# Optimizing a minibinder against TsaE

The surface covered here is an exposed strand edge of the target, together with the loop leading into it and parts of two nearby helices. The target is the bacterial tRNA threonylcarbamoyladenosine biosynthesis protein TsaE, which helps make a modified base in tRNA. The binder is a minibinder of 93 residues. Every structure and binding effect below is computed, not measured, and may be mistaken.

Target sequence: MEIITLSEKQTLNLGKKIAKQLKGGEIIALIGGLGAGKTIFAKGIANGLGIKKIITSPTFVLMKIYEINKHKSKTNLNESRIQKLCHIDAYRLKSSQALINIGINDYLGQKNTVAIIEWADQVQDILPKNAIFVKIKAKKKRNKRIITITKVKIKK

Starting binder sequence: MSKEEKIFKKFIKELIKELKKEGLSKKIRKKVEKYLLKNIDKYAKFIEEKEVLKVAKELAKILKEQAKYPNEQEIGAKPWSRELSKIVIEESQ

Co-folded model of the target and the binder:
Amino acid sequence: MEIITLSEKQTLNLGKKIAKQLKGGEIIALIGGLGAGKTIFAKGIANGLGIKKIITSPTFVLMKIYEINKHKSKTNLNESRIQKLCHIDAYRLKSSQALINIGINDYLGQKNTVAIIEWADQVQDILPKNAIFVKIKAKKKRNKRIITITKVKIKK
Amino acid sequence: MSKEEKIFKKFIKELIKELKKEGLSKKIRKKVEKYLLKNIDKYAKFIEEKEVLKVAKELAKILKEQAKYPNEQEIGAKPWSRELSKIVIEESQ
């Protein structure tokens, strides 16, 4: 699936739209250059899950775990089991070893957790086959972004 | 005492200085120090002397933010960061 956005607001709203389709356990792998819109897209997902504000952390924070308000989820949907958002920024990593060392496997694939990995191409070896890949390509003019969303196999 | 353990003890000293500078409580600083000293064998290989001050400063900032926002867990790249963040969350309640 390929989507074109023409503003930060459109990229944010795309993330919100994707969040409404999440059921828990998804791993969203964001790939794109500096300033492509990965963090804006991640904020959109977080907002769609009911996290009103993602607070900017120092660049050396590897992983941030947010608790999602169950009461608000109950009023807005019928079957969501998502209780946690795990936001990972792999920009500084040279390999997936740092993620393994801090116990990333305790969070990936958990049915109550959605994981978002920025710079996911830096840690491709820990990504499962069913990860959702989101590639964001910035165009130089018009704030245009080309966003490609793929899964290996999403049938049945 | 091995060279790695000497470097790690130097890191602990620098970290405690930076935690005090960032305003973390004496109780938190003592628990962080105790945990790291107890686990030297586990962790000493993950820090080099040239990065001691940088890692101590970065970790102190992570733990300061953690104390400010105990509803979220902030974890740096070093293997001790996950447990240290838990210590700060528990002491911030």

The target's strand residues L62 to E67 lie beside the binder's first strand, where binder Q73 and I75 make backbone hydrogen bonds to I65 and to L62 and M63. The preceding target loop offers I55, P58, F60 and V61, mostly nonpolar. Target helices add N101, I102, D106 and Y107, and a loop adds the positively charged R92. The binder meets these with helix 3, strand 1, the loops beside them, and R82 on helix 4. Each candidate below changes the incumbent, the best design so far.

1. What happens when the acidic E74, in the binder's first strand, becomes leucine, E74L? Predicted binding is far stronger, and the candidate becomes the incumbent. E74 touches target V61 and forms a salt bridge with target K64; L74 keeps only the contact with K64. Nearby, binder E72 also gives up its salt bridge with K64 and settles against target I55, while I75 gains contact with I65. Perhaps a nonpolar side chain is worth more here than a charge pair.

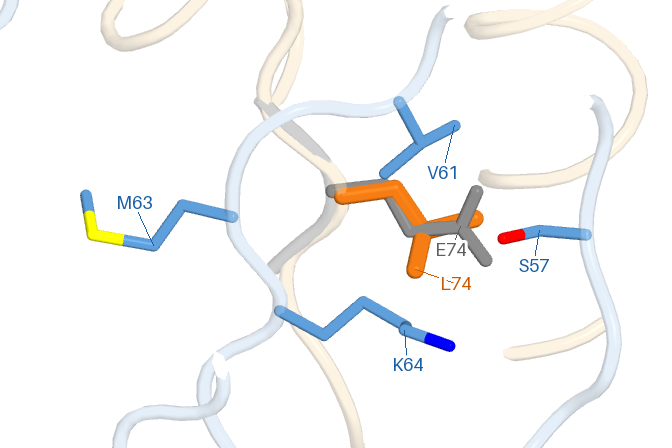
Close-up of E74L with target residues S57, V61, M63 and K64; the old side chain is gray, the new one orange and the target blue. Each close-up shows one of several predicted models, with close polar atoms joined by dashes; the discussion ignores those that don't recur across predictions.

2. The neighboring strand residue is Q73. Does a large aromatic ring suit it, as in Q73Y? The change is expected to hurt badly, so the incumbent stays. Y73 keeps the backbone hydrogen bond with target I65 and still rests on that residue. The differences lie around it: L74 gains V61, but I75 loses I65 and R82 loses its hydrogen bond to target Y107. The bulk of tyrosine may disturb these neighbors.

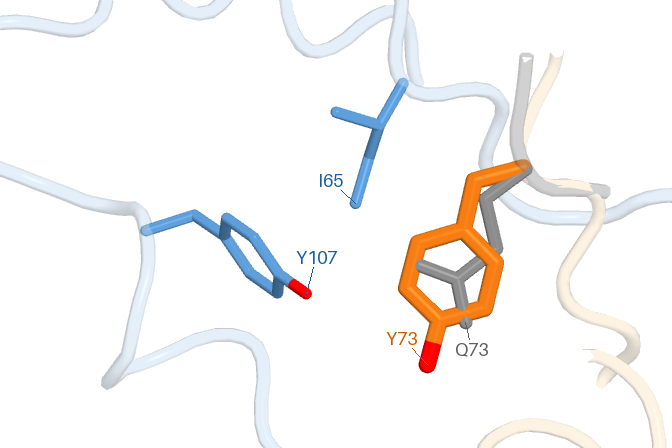
Close-up of Q73Y with target residues I65 and Y107.

3. On helix 3, E58 is acidic. What if it turns into an aromatic residue, E58F? Predicted affinity falls sharply, and the incumbent is kept. Both side chains lie against target F60, so that contact cannot account for the drop. In the starting design E58 also pairs with target R92, and phenylalanine has no charge to offer it, which may be part of the cost.

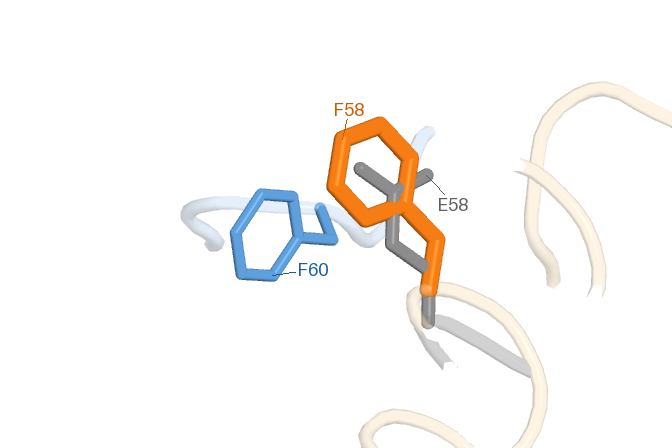
Close-up of E58F with target residue F60.

4. E72 sits in the loop just before the first strand. Can it lose its charge but stay polar, as in E72Q? Predicted binding is about the same, so the incumbent does not change. Glutamate and glutamine alike rest on target I55 and Y66. The two are close in size, and the negative charge seems to add little against these partners.

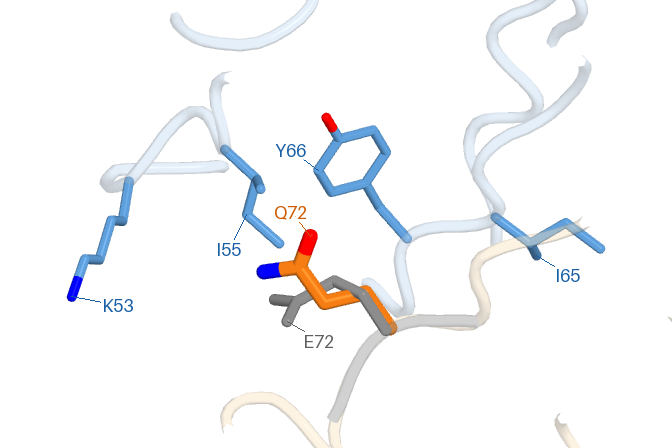
Close-up of E72Q with target residues K53, I55, I65 and Y66.

5. K78 lies in the loop after the first strand. Does it do better as a nonpolar residue, K78L? The change is expected to hurt, and the incumbent remains. Before and after, the side chain only grazes target I102. So slight a contact, unaltered by the change, does not explain the loss.

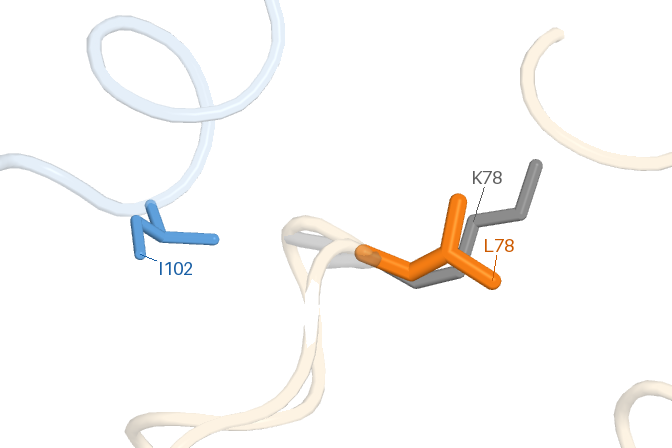
Close-up of K78L with target residue I102.

6. One position further along that loop is P79. Can another compact nonpolar residue take over, as in P79V? Predicted affinity falls, so the design is not carried forward. V79 still touches target N101, just as P79 does, and binder E65 even picks up a contact with target P58. Nothing in these contacts accounts for the weaker prediction.

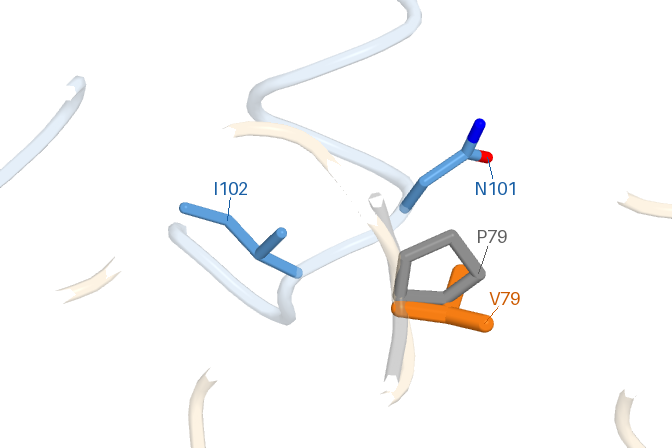
Close-up of P79V with target residues N101 and I102.

7. F46 belongs to a different binder loop. What does it mean to swap its ring for a small polar side chain, F46N? Predicted binding is weaker, and the incumbent holds its place. F46 rests firmly against target N101, whereas N46 makes only marginal contact with it. Asparagine is much smaller than phenylalanine, which probably explains the lost contact and perhaps the weaker prediction.

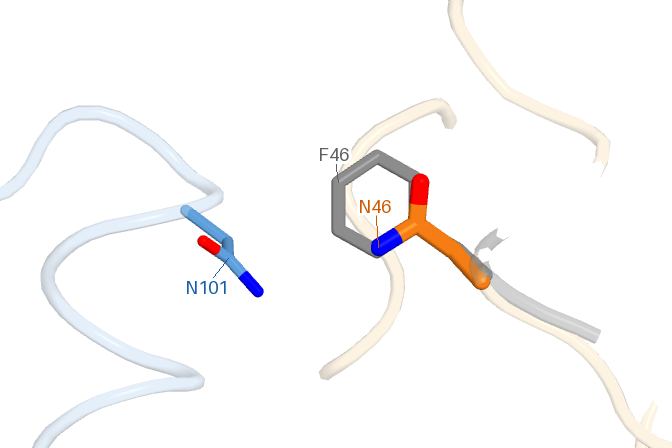
Close-up of F46N with target residue N101.

8. Back at P79, how does a small side chain with a hydroxyl fare, P79T? It is expected to hurt a great deal, and the incumbent stays. The contact that P79 makes with target N101 is no longer held reliably by T79. Losing it may contribute to the drop, since threonine is more polar and gains no partner in exchange.

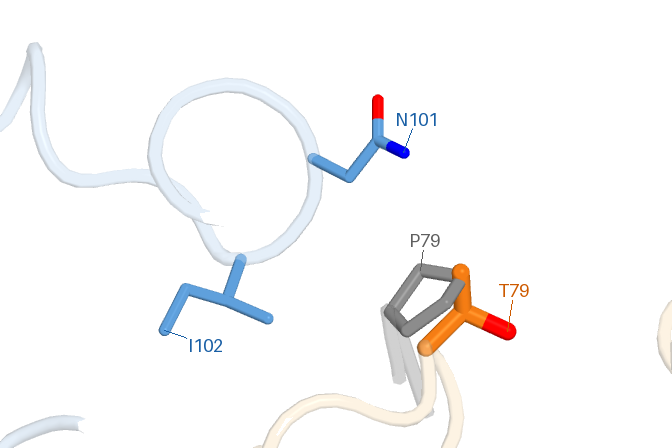
Close-up of P79T with target residues N101 and I102.

9. A77 is a tiny residue in the loop after the first strand. Does adding a hydroxyl matter, A77S? Predicted affinity is essentially unchanged, so the incumbent is retained. Both residues make only light contact with target F60, L62, A98 and I102. Serine is barely larger than alanine, which fits the flat result.

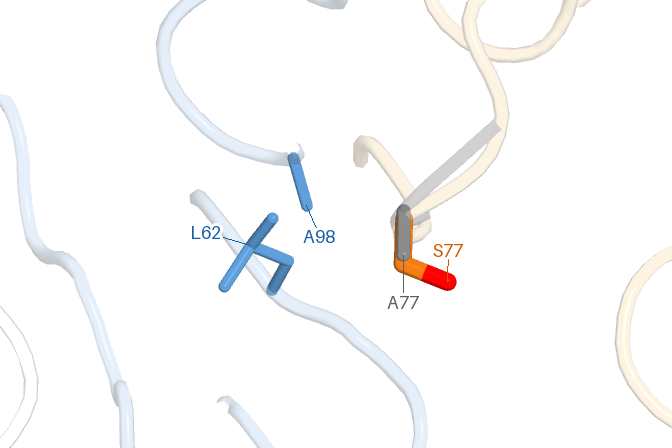
Close-up of A77S with target residues L62 and A98.

10. If Q73 keeps roughly its size but takes on a negative charge, Q73E, what follows? Predicted binding is far weaker, and the change is dropped. E73 retains both the backbone hydrogen bond with target I65 and the contact with that residue. Around it, however, K61 loses target F60, E72 loses I55 and I75 loses I65. A charge beside nonpolar I65 is a likely burden.

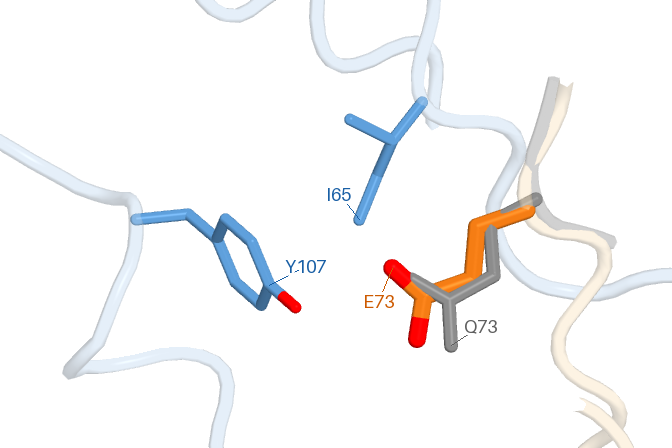
Close-up of Q73E with target residues I65 and Y107.

11. What if the charge at E58 is reversed, E58R? The change is expected to hurt, so the incumbent remains in place. R58 still lies against target F60, as E58 does. Yet arginine brings a positive charge into the neighborhood of target R92, where like charges would repel, and that is a reasonable suspect.

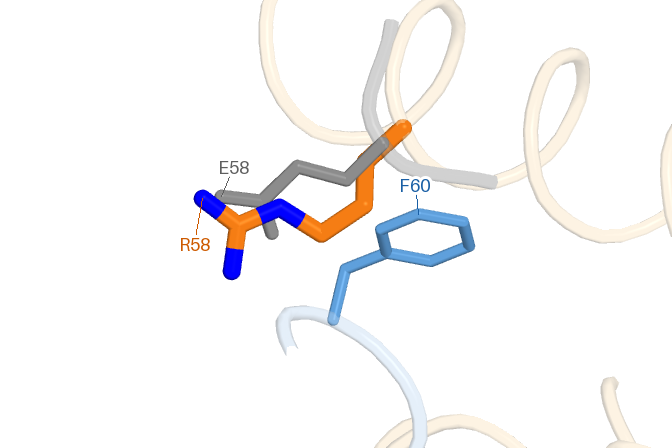
Close-up of E58R with target residue F60.

12. Could the largest aromatic side chain work at Q73, as in Q73W? Predicted affinity falls, and the incumbent is unchanged. The backbone hydrogen bond and the contact with target I65 both persist. R82 trades its hydrogen bond to target Y107 for one to the backbone of target G103. Tryptophan's bulk may be what shifts this neighbor, at a net cost.

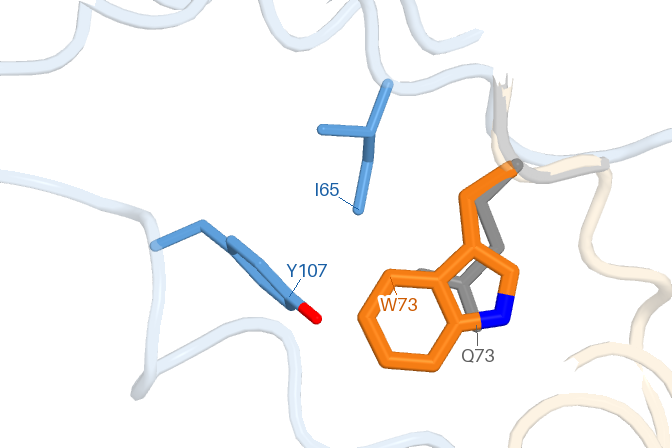
Close-up of Q73W with target residues I65 and Y107.

13. I62 is a nonpolar residue on helix 3. Does it matter if its branching changes, I62L? Predicted binding holds level, so the incumbent carries on. Isoleucine and leucine both settle against target F60 and V61. They have the same size and are equally nonpolar, so a neutral result is unsurprising.

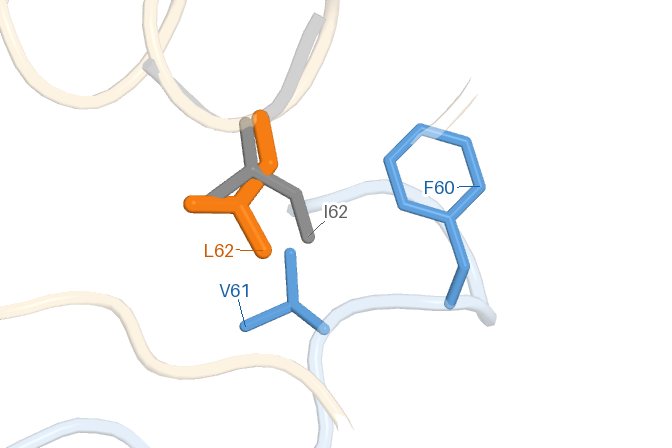
Close-up of I62L with target residues F60 and V61.

14. Might a large aromatic residue gain more at P79, P79F? Predicted affinity drops steeply, and the incumbent stays. F79 does keep contact with target N101, so a missing contact is not the reason. The ring is much larger than proline, and the loop may have no good room for it, though the contacts do not show this directly.

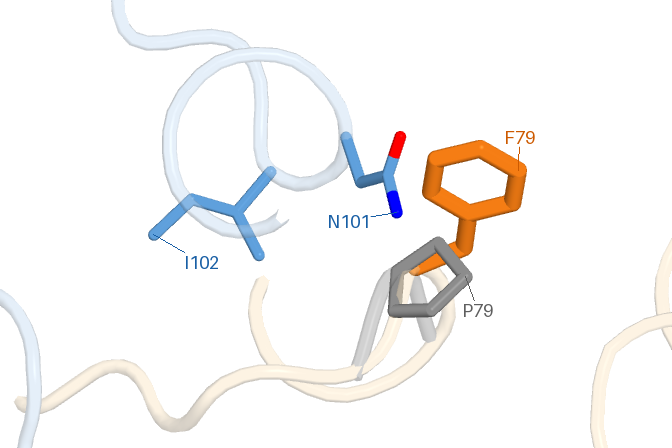
Close-up of P79F with target residues N101 and I102.

15. Return to E72, now made nonpolar as E72V. Is that an improvement? Predicted binding is stronger, and this candidate becomes the new incumbent, carrying both V72 and L74. The partners do not change: V72 lies against target I55 and Y66, as E72 does. What differs is the character of the side chain, and nonpolar valine probably suits nonpolar I55 and the ring of Y66 better than a charge.

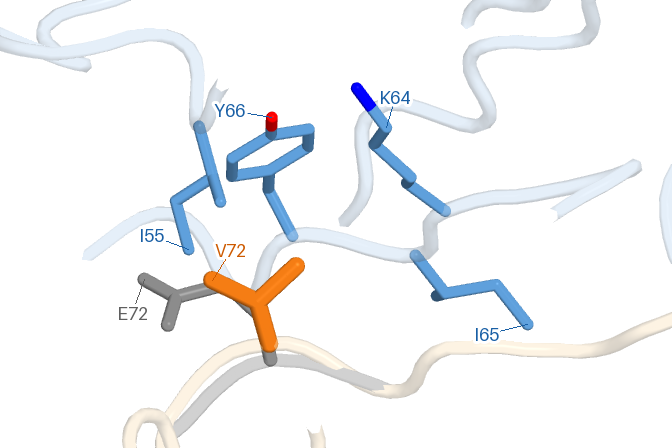
Close-up of E72V with target residues I55, K64, I65 and Y66.

16. What does an aromatic residue with a hydroxyl do at K78, K78Y? It is expected to make no real difference, so the incumbent stands. Y78, like K78, only brushes target I102. Lysine and tyrosine both carry a polar group, which leucine lacks; that may be why this change is tolerated and K78L is not, but the contacts cannot settle it.

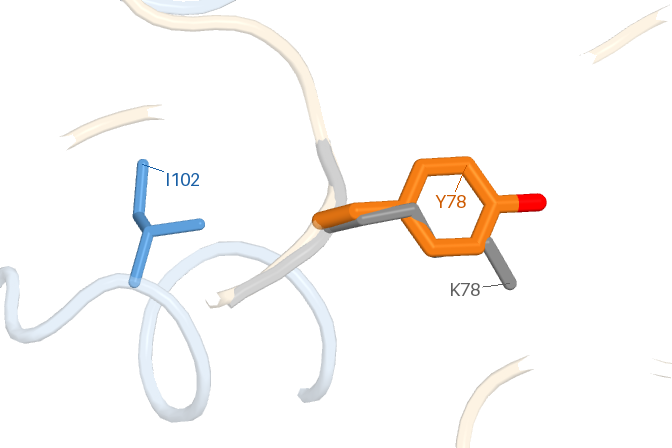
Close-up of K78Y with target residue I102.

The overall best design is the starting binder with E72V and E74L, and its predicted binding is far stronger than at the start.

Final binder sequence: MSKEEKIFKKFIKELIKELKKEGLSKKIRKKVEKYLLKNIDKYAKFIEEKEVLKVAKELAKILKEQAKYPNVQLIGAKPWSRELSKIVIEESQ

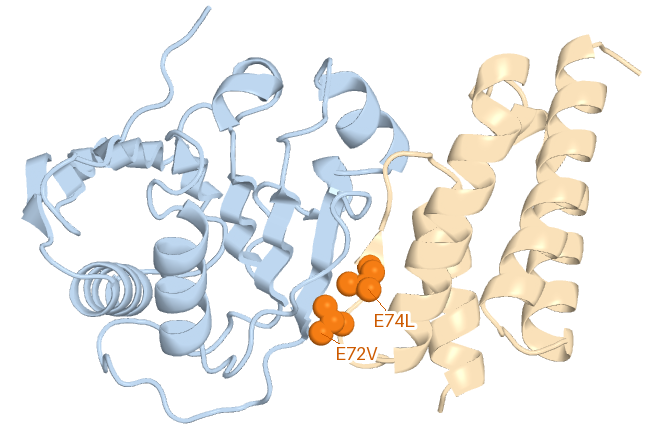
The whole final complex, with the target pale blue, the binder pale orange, and the side chains that differ from the start shown as orange spheres.

What does this target want from a binder? The predictions favor a strand laid along target L62 to I65, with nonpolar side chains at its start. Leucine at 74, near V61 and K64, and valine at 72, against I55 and Y66, both beat glutamate, while glutamine at 72 merely equals it.

Position 73 favors glutamine: its backbone bond to I65 survives every change tried, yet a negative charge or a large ring there weakens the prediction. Position 58 favors glutamate, possibly for its charge near R92, since both phenylalanine and arginine do worse.

Facing F60 and V61, position 62 accepts either isoleucine or leucine. Near N101, the predictions favor keeping the ring of F46 and the proline at 79, where valine, threonine and phenylalanine all lose ground, for reasons the contacts only partly show. Positions 77 and 78 touch the target lightly: serine is tolerated at 77 and tyrosine at 78, but leucine at 78 is best avoided. R82, untested here, pairs with D106 and is a sensible residue to preserve.